# Side-chain swaps in a nanobody designed against LP1G.18

The target is LP1G.18 from Lysinibacillus, shown in whole or in part: MILVINEKESAVLALHLAIMRKSYKKLIKRDYKARRDVLMQSYDYLLEMVKEAVESENEVNEVHLDELDREVLCAVLSSYVDKLGEIDLNEEMIEQLQTMKELELRCKELMQCEHETA

The starting nanobody, numbered sequentially along its chain, is: QVQLQESGGGLVQAGGSLRLSCAASGSSIRNLDIGWYRQAPGKEREFVAGIFFGNITFYADSVKGRFTISRDNAKNTVYLQMNSLKPEDTAVYYCAVATDDSDVVFFGDEAFYNYWGQGTQVTVSS

In silico complex, binder last:
């Protein structure tokens, strides 16, 4: 599966993956250690690939995702969108939230990803 | 448990440069989320720049292209390089660090950060 992201999507996604890492680790604490390690490897792969997209000067970048990468990405996008919907946002944050919502929708529709109950 | 000490502030002419340092002790800053805030007289404290996990950086629009945040893990220190300074940059500058935090997900909310420095004054004259 290939995620196609533009420069703005890459920047927003990289920032939010970096920020959400602590929260994601707490979310998966209920899983076995071996599963937690694999999930975090997938998370850090996503962050590194999106970071490389930000550092490139390409207007559009392709990120290759396996099945686990898609599950992790969808979980992070859904959790972040839900948490931001709970607070008052300024104008810049509303734009970032809209970008994340569009990515979440595309992730669910194109990859047939569903919310993981973990 | 983390202690932060800013330094490098002072008086500088408009167009000049300063480098602020934030020395941390009590814990490594490696892979921590770190922000710089500033507070001008009579104004609310505002976000300036952050460096996050994976060295992902973010800047307030007012400082983009002029300020650069970086960290040196060996010295356990975060820097804010401030170039092309303007009188509007006059403020007390604070560094702040977020360690593990389960409930705050927005770096622009001051509650995201658990440890704060005492601040260093930057004054930019015309």
């Amino acid at each position: 599966m290939i995620l196609v992201i533009n420069e703005k999507e890459s920047a927003v996604l990289a920032l939010h993956l970096a920020i959400m890492r602590k929260s994601y680790k707490k979310l998966i604490k209920r899983d076995y250690k071996a599963r937690r390690d694999v999930l975090m490897q997938s998370y850090d792969y996503l962050l590194e690939m999106v970071k490389e997209a930000v550092e490139s000067e390409n207007e559009v970048n392709e990120v290759h995702l396996d099945e686990l990468d898609r599950e992790v990405l969808c979980a992070v996008l859904s959790s972040y969108v839900d948490k931001l919907g709970e607070i008052d946002l300024n104008e810049e944050m509303i734009e970032q939230l809209q970008t994340m919502k569009e990515l979440e929708l595309r992730c669910k529709e194109l990859m047939q990803c569903e919310h993981e109950t973990a | 448990q983390v202690q932060l000490q800013e330094s490098g502030g002072g008086l500088v002419q408009a167009g000049g440069s300063l480098r602020l340092s934030c020395a941390a002790s009590g814990s490594s800053i490696r892979n921590l989320d770190i922000g710089w805030y500033r507070q001008a007289p009579g104004k609310e404290r505002e976000f300036v720049a952050g460096i996050f996990f994976g060295n992902i950086t973010f800047y307030a629009d007012s400082v983009k292209g002029r300020f650069t945040i970086s960290r040196d893990n060996a010295k356990n220190t975060v820097y804010l390089q401030m170039n092309s300074l303007k009188p509007e940059d006059t403020a007390v500058y604070y560094c702040a660090v977020a360690t593990d935090d389960s409930d705050v997900v927005f770096f622009g909310d001051e509650a995201f950060y658990n440890y704060w420095g005492q601040g260093t004054q930057v004054t930019v004259s015309s």

Nothing here rests on a binding measurement; every structure and outcome is a computed prediction.

## The CDR2 and CDR3 loops

The first mutant carries Asp101Val+Phe106Met, both in CDR3, and predicted affinity falls sharply. In the starting design, the incumbent for now, the backbone of Asp101 hydrogen-bonds to target Lys26, while Phe106 rests against target Ile87 and Met93. The mutant cannot be placed reliably on the target, so its contacts are unknown. Losing an acid near a lysine or trading a ring for a flexible chain could each matter, and the pair does not separate them.

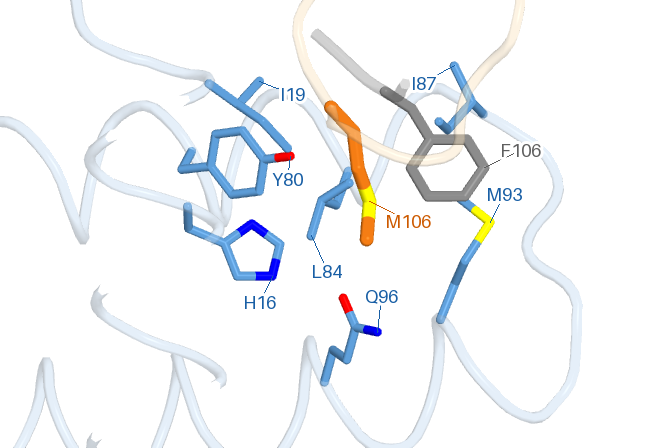
Phe106Met near target Ile87 and Met93, with the old side chain in gray, the new one in orange and target residues in blue. These views use one predicted model apiece and draw its polar contacts as dashes; the text follows the consensus of the predictions, so the two can differ.

Phe52Thr, in CDR2, gives a much poorer predicted binder. The incumbent's phenylalanine lies against Leu15 and Ile19, a nonpolar patch on a target helix. No dependable binding mode emerges with threonine, which is probably too short and too polar to cover that surface.

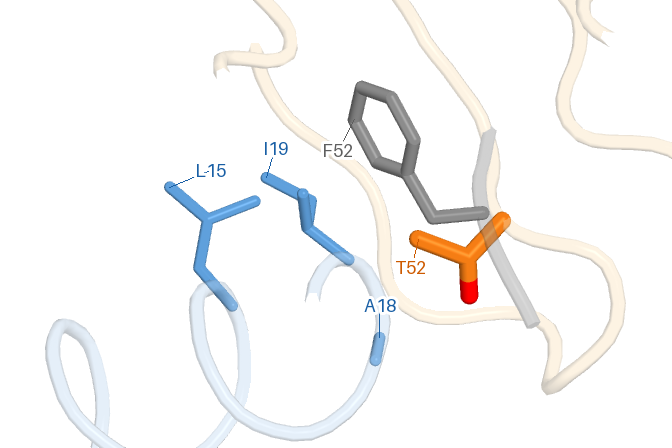
Phe52Thr beside target Leu15, Ala18 and Ile19, with the mutant overlaid on the earlier design's pose.

With Gly54Ser, two positions along the same loop, predicted affinity decreases greatly. Gly54 makes a backbone hydrogen bond to target Lys51, and the mutant's placement is uncertain. Serine has the same backbone groups to offer, so the difficulty may be one of shape: glycine fits tight spaces and adopts backbone angles that are costly for other residues.

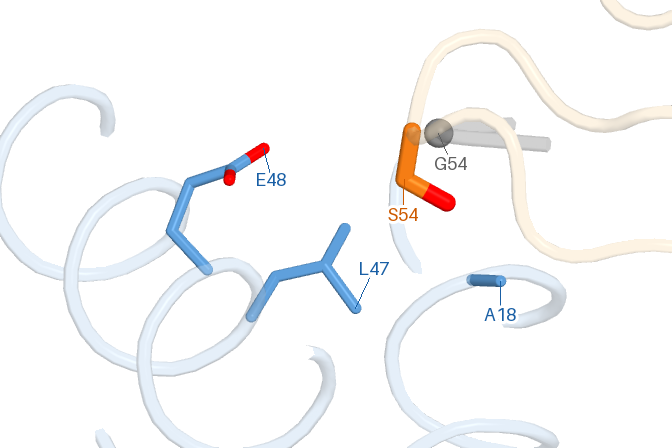
Gly54Ser with target Ala18, Leu47 and Glu48.

Asp101Tyr returns to CDR3, and predicted affinity drops steeply. The model no longer settles on a complex. Because the incumbent's bond to target Lys26 uses the backbone, that contact does not itself explain a need for aspartate. The acid may support the loop's shape or complement nearby positive charge, and either role would also be lost with the valine tried earlier.

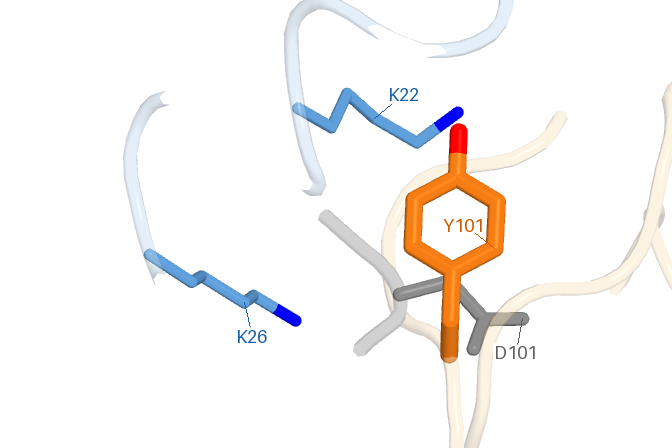
Asp101Tyr near target Lys22 and Lys26, with the mutant superimposed on the earlier design's pose.

The CDR2 mutant Ile56Leu+Phe58Met is a far poorer predicted binder than the incumbent. Ile56 nestles among target Ala14, Leu15, Ala18 and Lys51, and Phe58 also touches target Leu15. Both replacements are nonpolar, yet the mutant has no trustworthy pose. This suggests that side-chain shape matters here as well as hydrophobicity, although neither swap can be blamed individually.

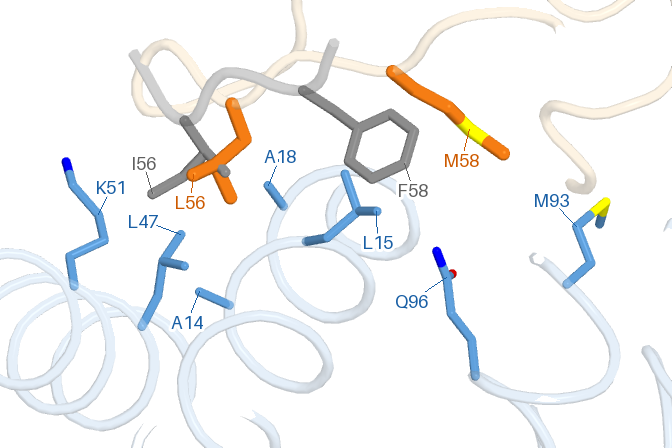
Ile56Leu+Phe58Met among target Ala14, Leu15, Ala18, Lys51 and Met93.

## Around target Tyr80 and Met93

Phe58Tyr+Val105Ile pairs a CDR2 swap with one in CDR3, and predicted affinity rises. Tyr58 keeps the phenylalanine's contact with target Leu15, adds packing against target Glu92 and Met93, and hydrogen-bonds to target Glu92 and Gln96. Ile105 retains the valine's contacts with target Met20 and Lys83 while also reaching target Tyr80.

Each swap preserves the old side chain and extends it, by a hydroxyl in one case and a methyl group in the other. That plausibly lets the binder gain neighbors without disturbing its fit, though the benefit cannot be divided between the two. This mutant becomes the incumbent.

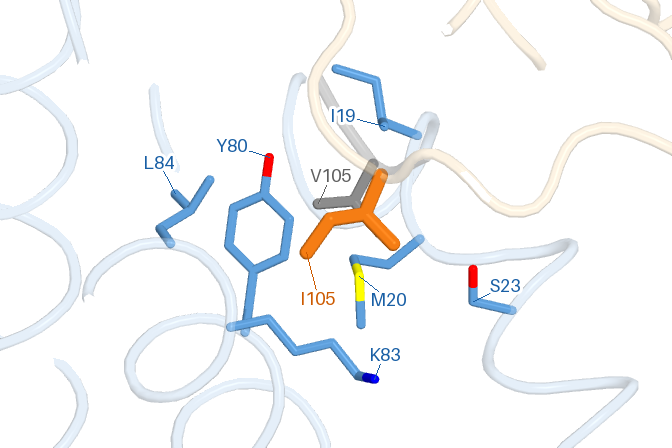
Val105Ile with target Met20, Tyr80, Lys83 and Leu84.

Predicted affinity decreases with Phe106Lys. In the incumbent, this CDR3 ring sits against target Leu84, Ile87, Leu89 and Met93, whereas the lysine only grazes target Ile87. Elsewhere, binder Asp33 loses its salt bridge to target Lys22, binder Tyr58 stops packing against target Glu92, and binder Ile56 exchanges target Leu15 for Leu47. A long, positively charged side chain seems ill suited to this nonpolar patch and may unsettle the wider interface. The incumbent stands.

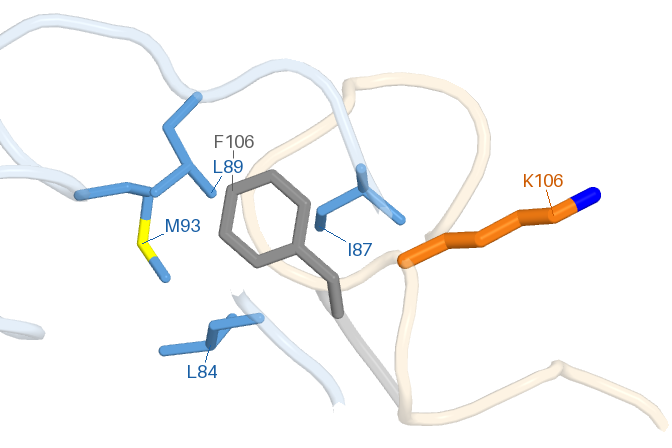
Phe106Lys beside target Leu84, Ile87, Leu89 and Met93.

Gly108Leu, also in CDR3, makes a much better predicted binder. The glycine has no lasting contact with the target, but the leucine packs against target Met93, probably burying nonpolar surface that was previously left unused. The gain comes despite the loss of the salt bridge from binder Asp33 to target Lys22 and the hydrogen bond from binder Tyr58 to target Gln96. Neither polar contact therefore appears indispensable. Leu108 joins Tyr58 and Ile105 in the incumbent.

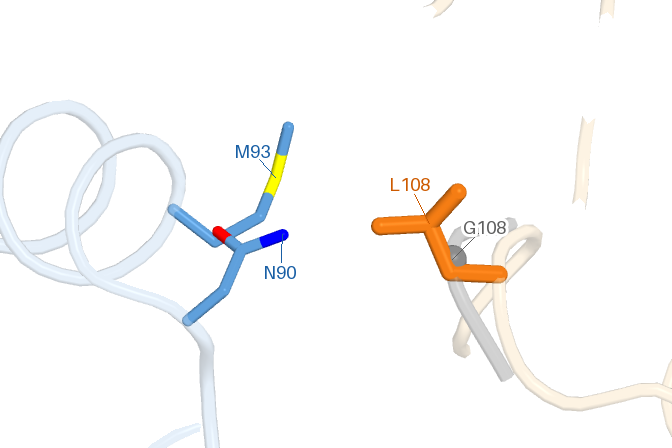
Gly108Leu next to target Asn90 and Met93.

## CDR3 along target Lys22, Lys26 and Lys83

For Val104Asp+Phe112Tyr, predicted affinity falls by a wide margin. Val104 has a backbone hydrogen bond to target Lys22, while Asp104 instead hydrogen-bonds to target Ser23 and forms a salt bridge with target Lys83. Phe112 packs against target Ile19 and Lys22, and Tyr112 keeps only the latter.

Binder Ser102 gains a hydrogen bond to target Lys22, but binder Asp100 and Asp103 lose their backbone hydrogen bond and salt bridge, respectively, to target Lys26. Binder Ile105 also parts from target Tyr80. The new polar contacts appear to come at the expense of the loop's established fit, and either swap could be responsible.

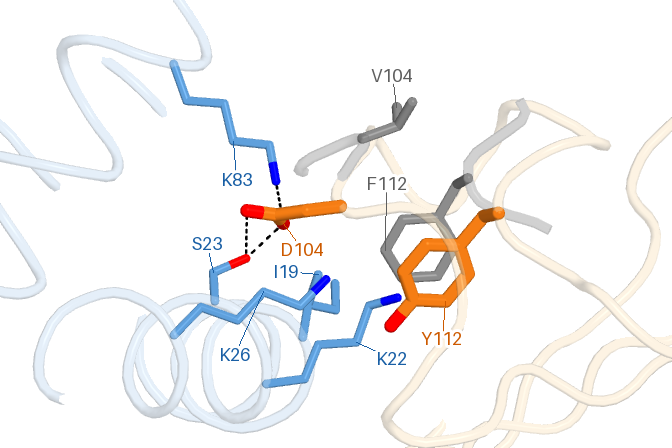
Val104Asp+Phe112Tyr with target Ile19, Lys22, Ser23, Lys26 and Lys83.

Ser102Asn leaves predicted affinity essentially unchanged. Both residues hydrogen-bond to target Lys26 through the backbone, which may be why one small, neutral side chain can stand in for another. A salt bridge between binder Asp100 and target Lys25 disappears at no evident cost. The incumbent keeps its serine.

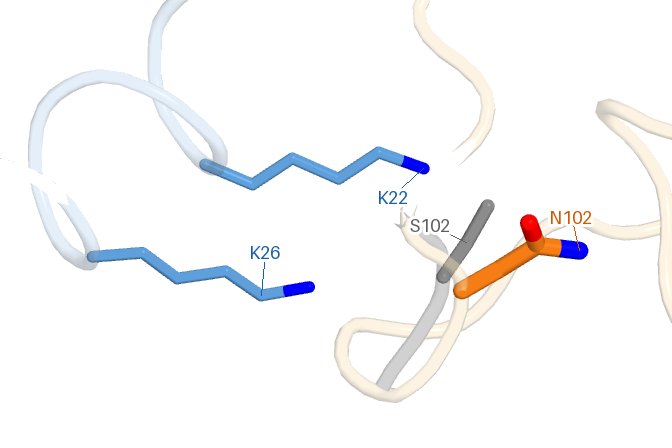
Ser102Asn near target Lys22 and Lys26.

At the same position, Ser102Arg produces a large decrease in predicted affinity. The backbone bond to target Lys26 survives, but binder Asp103 loses its salt bridge to that lysine and binder Phe112 comes away from target Lys22. Since asparagine is tolerated, the likely trouble is arginine's length or its positive charge, which would be repelled by the target's lysines.

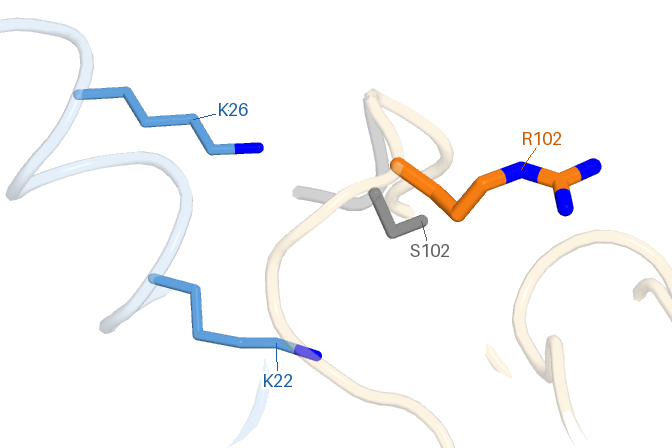
Ser102Arg alongside target Lys22 and Lys26.

The Ile105Arg mutant is a considerably poorer predicted binder. The incumbent's isoleucine packs against target Tyr80 and Lys83, whereas arginine leaves both and lies against target Ser23. The salt bridge from binder Asp33 to target Lys22 returns, but binder Phe112 no longer touches that lysine. The site seems to suit compact nonpolar residues such as valine and isoleucine, and a cation beside target Lys83 is probably unwelcome.

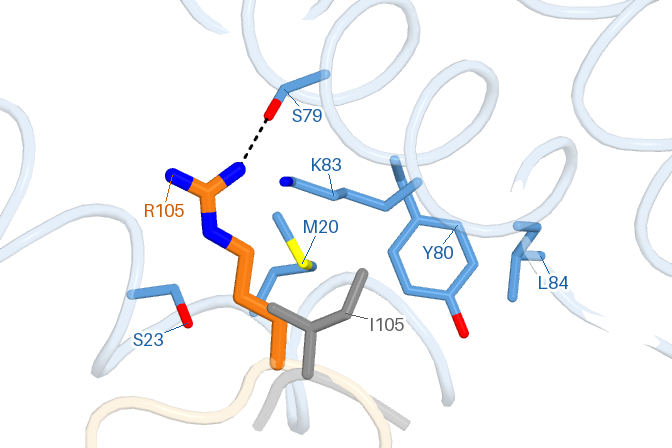
Ile105Arg among target Met20, Ser23, Tyr80, Lys83 and Leu84.

## The patch at target Ile87 and Leu89

With Phe106Asn, predicted affinity increases. Asparagine gives up the ring's contacts with target Leu84, Ile87 and Leu89 and keeps only target Met93, so local packing does not explain the result. Elsewhere, binder Asp33 regains its salt bridge to target Lys22, binder Tyr58 recovers its hydrogen bond to target Gln96, and binder Ile105 again meets target Met20. An unfavorable approach between binder framework Asp61 and target Glu92, both acidic, also disappears. Against this, binder Tyr58 leaves target Met93 and binder Asp100 loses its salt bridge to target Lys25.

A small, neutral residue may allow the rest of the binder to settle more comfortably without introducing the charge that lysine brought. The lysine was tried before Leu108 was present, however, so the comparison is imperfect. Asn106 is carried into the incumbent.

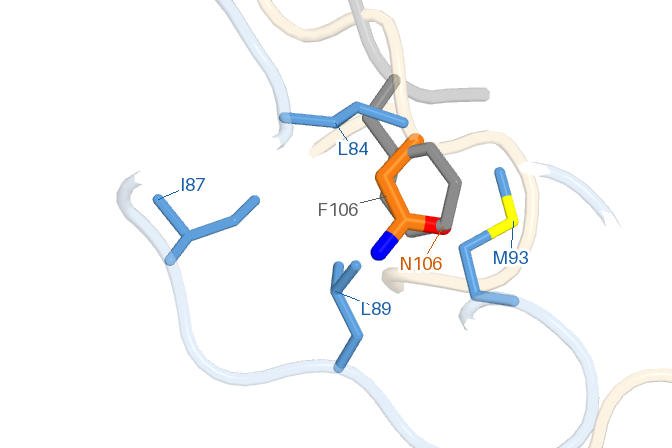
Phe106Asn with target Leu84, Ile87, Leu89 and Met93.

## The helical face from target Ala14 to Lys22

Asp33Gln+Gly54Leu alters CDR1 and CDR2, and predicted affinity falls heavily. Where Asp33 forms a salt bridge with target Lys22, the neutral glutamine merely brushes target Leu15 and Ala18. Leu54 replaces the glycine's backbone hydrogen bond to target Lys51 with packing against target Lys51 and Val54.

Neighboring contacts rearrange as well. Binder Phe52 loses target Ile19, binder Phe53 trades target Arg21 for Ala14, and binder Ile56 moves from target Ala14 to Ala11. A side chain at binder position 54 may push CDR2 out of place, which would agree with the serine result, but the lost charge at position 33 could also contribute.

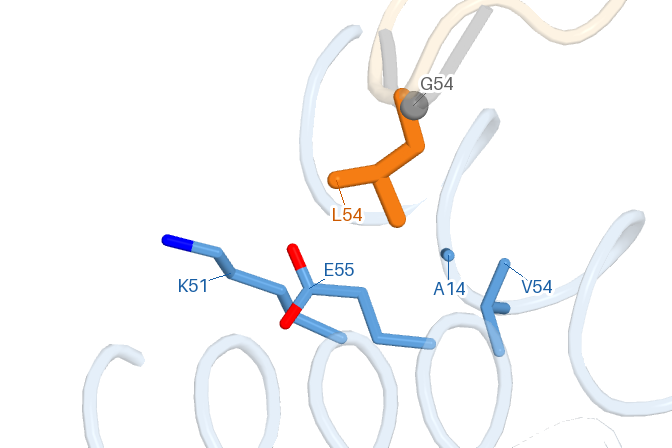
Gly54Leu near target Ala14, Lys51, Val54 and Glu55, with the old binder overlaid on the new pose.

Phe52Lys+Phe107Asp, spanning CDR2 and CDR3, yields a far poorer predicted binder. In the incumbent, both rings cover target Leu15 and Ile19, and Phe107 also reaches target His16 and Met93. No credible complex is modelled for the mutant. Burying charges on this largely nonpolar surface would mean stripping away their water with little compensation, a likely penalty for either swap.

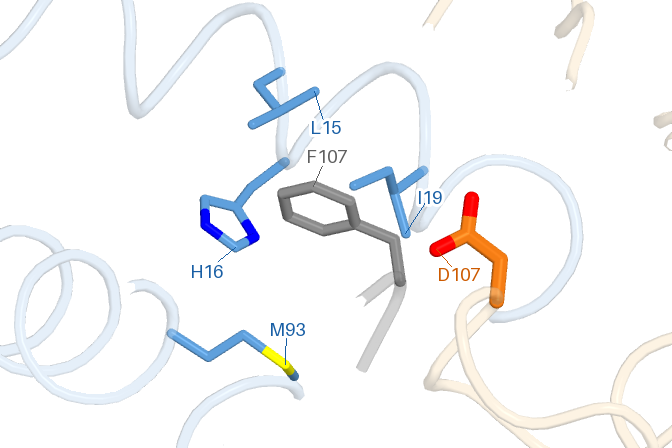
Phe107Asp with target Leu15, His16, Ile19 and Met93.

Predicted affinity also decreases steeply for Phe52Leu. The leucine touches target Ala18 in place of the ring's partners, target Leu15 and Ile19. Contacts from binder Phe53, Tyr58 and Ile105 to target Ala18, Gln96 and Met20, respectively, are lost too. Taken with the threonine and lysine mutants, this suggests that the position needs the breadth of an aromatic ring, and that being nonpolar is not enough.

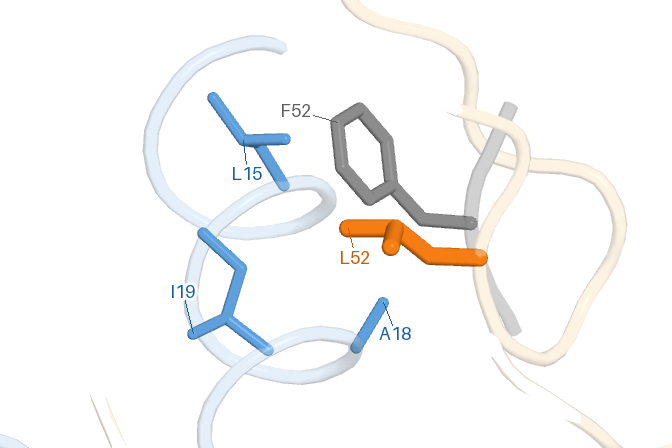
Phe52Leu beside target Leu15, Ala18 and Ile19.

Phe53Asp, at the adjacent CDR2 position, brings a large fall in predicted affinity. The phenylalanine packs against target Ala18, Arg21 and Leu47, but aspartate scarcely reaches Ala18 and forms no salt bridge with the arginine. The binder shifts on the target, and its Gly54 loses the backbone hydrogen bond to target Lys51. The ring probably helps to seat the loop, a job that a short acid cannot do even near an opposite charge.

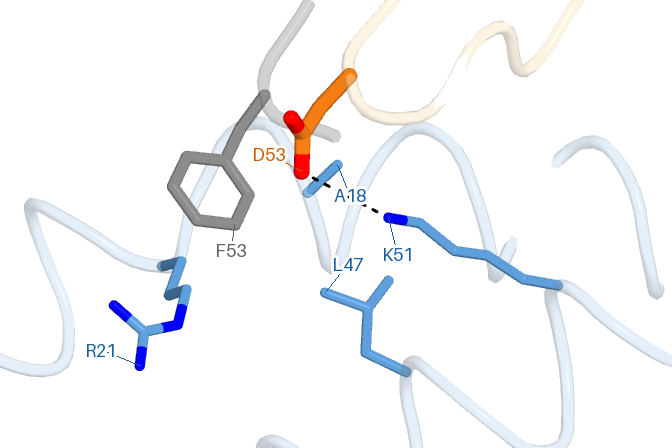
Phe53Asp among target Ala18, Arg21, Leu47 and Lys51.

## What the target wants from a binder

The best design overall carries Phe58Tyr+Val105Ile+Phe106Asn+Gly108Leu. It is a much better predicted binder than the starting nanobody, and its interface is modelled with confidence.

Its sequence is: QVQLQESGGGLVQAGGSLRLSCAASGSSIRNLDIGWYRQAPGKEREFVAGIFFGNITYYADSVKGRFTISRDNAKNTVYLQMNSLKPEDTAVYYCAVATDDSDVINFLDEAFYNYWGQGTQVTVSS

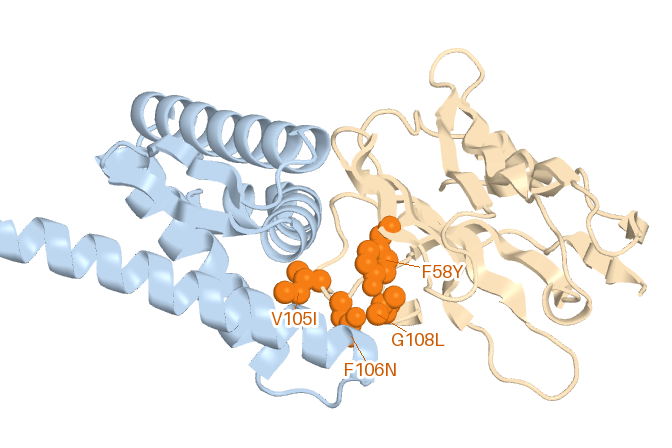
The whole final complex, with the target in pale blue, the binder in pale orange and side chains that differ from the start as orange spheres.

The predictions favor a nonpolar core over target Leu15, Ala18 and Ile19, formed by binder Phe52, Phe53, Ile56 and Phe107, with Phe112 alongside. The evidence for keeping the rings is clearest at binder positions 52 and 53, which were changed singly, as it is for keeping glycine at 54.

Toward target Met93 and its neighbors, they favor leucine at binder position 108 and, with it, a small neutral residue at 106. They also favor the combination of binder Tyr58, which hydrogen-bonds to target Glu92 and Gln96, and binder Ile105, which packs against target Met20, Tyr80, Lys83 and Leu84.

Along target Lys22 and Lys26, the preferred binder is acidic or neutral: Asp33 and Asp103 make the salt bridges, Asp101 is best retained, and position 102 accepts serine or asparagine. The predictions disfavor positive charge at binder positions 102, 105 and 106, smaller or charged replacements for the core rings, and new polar contacts that displace established ones.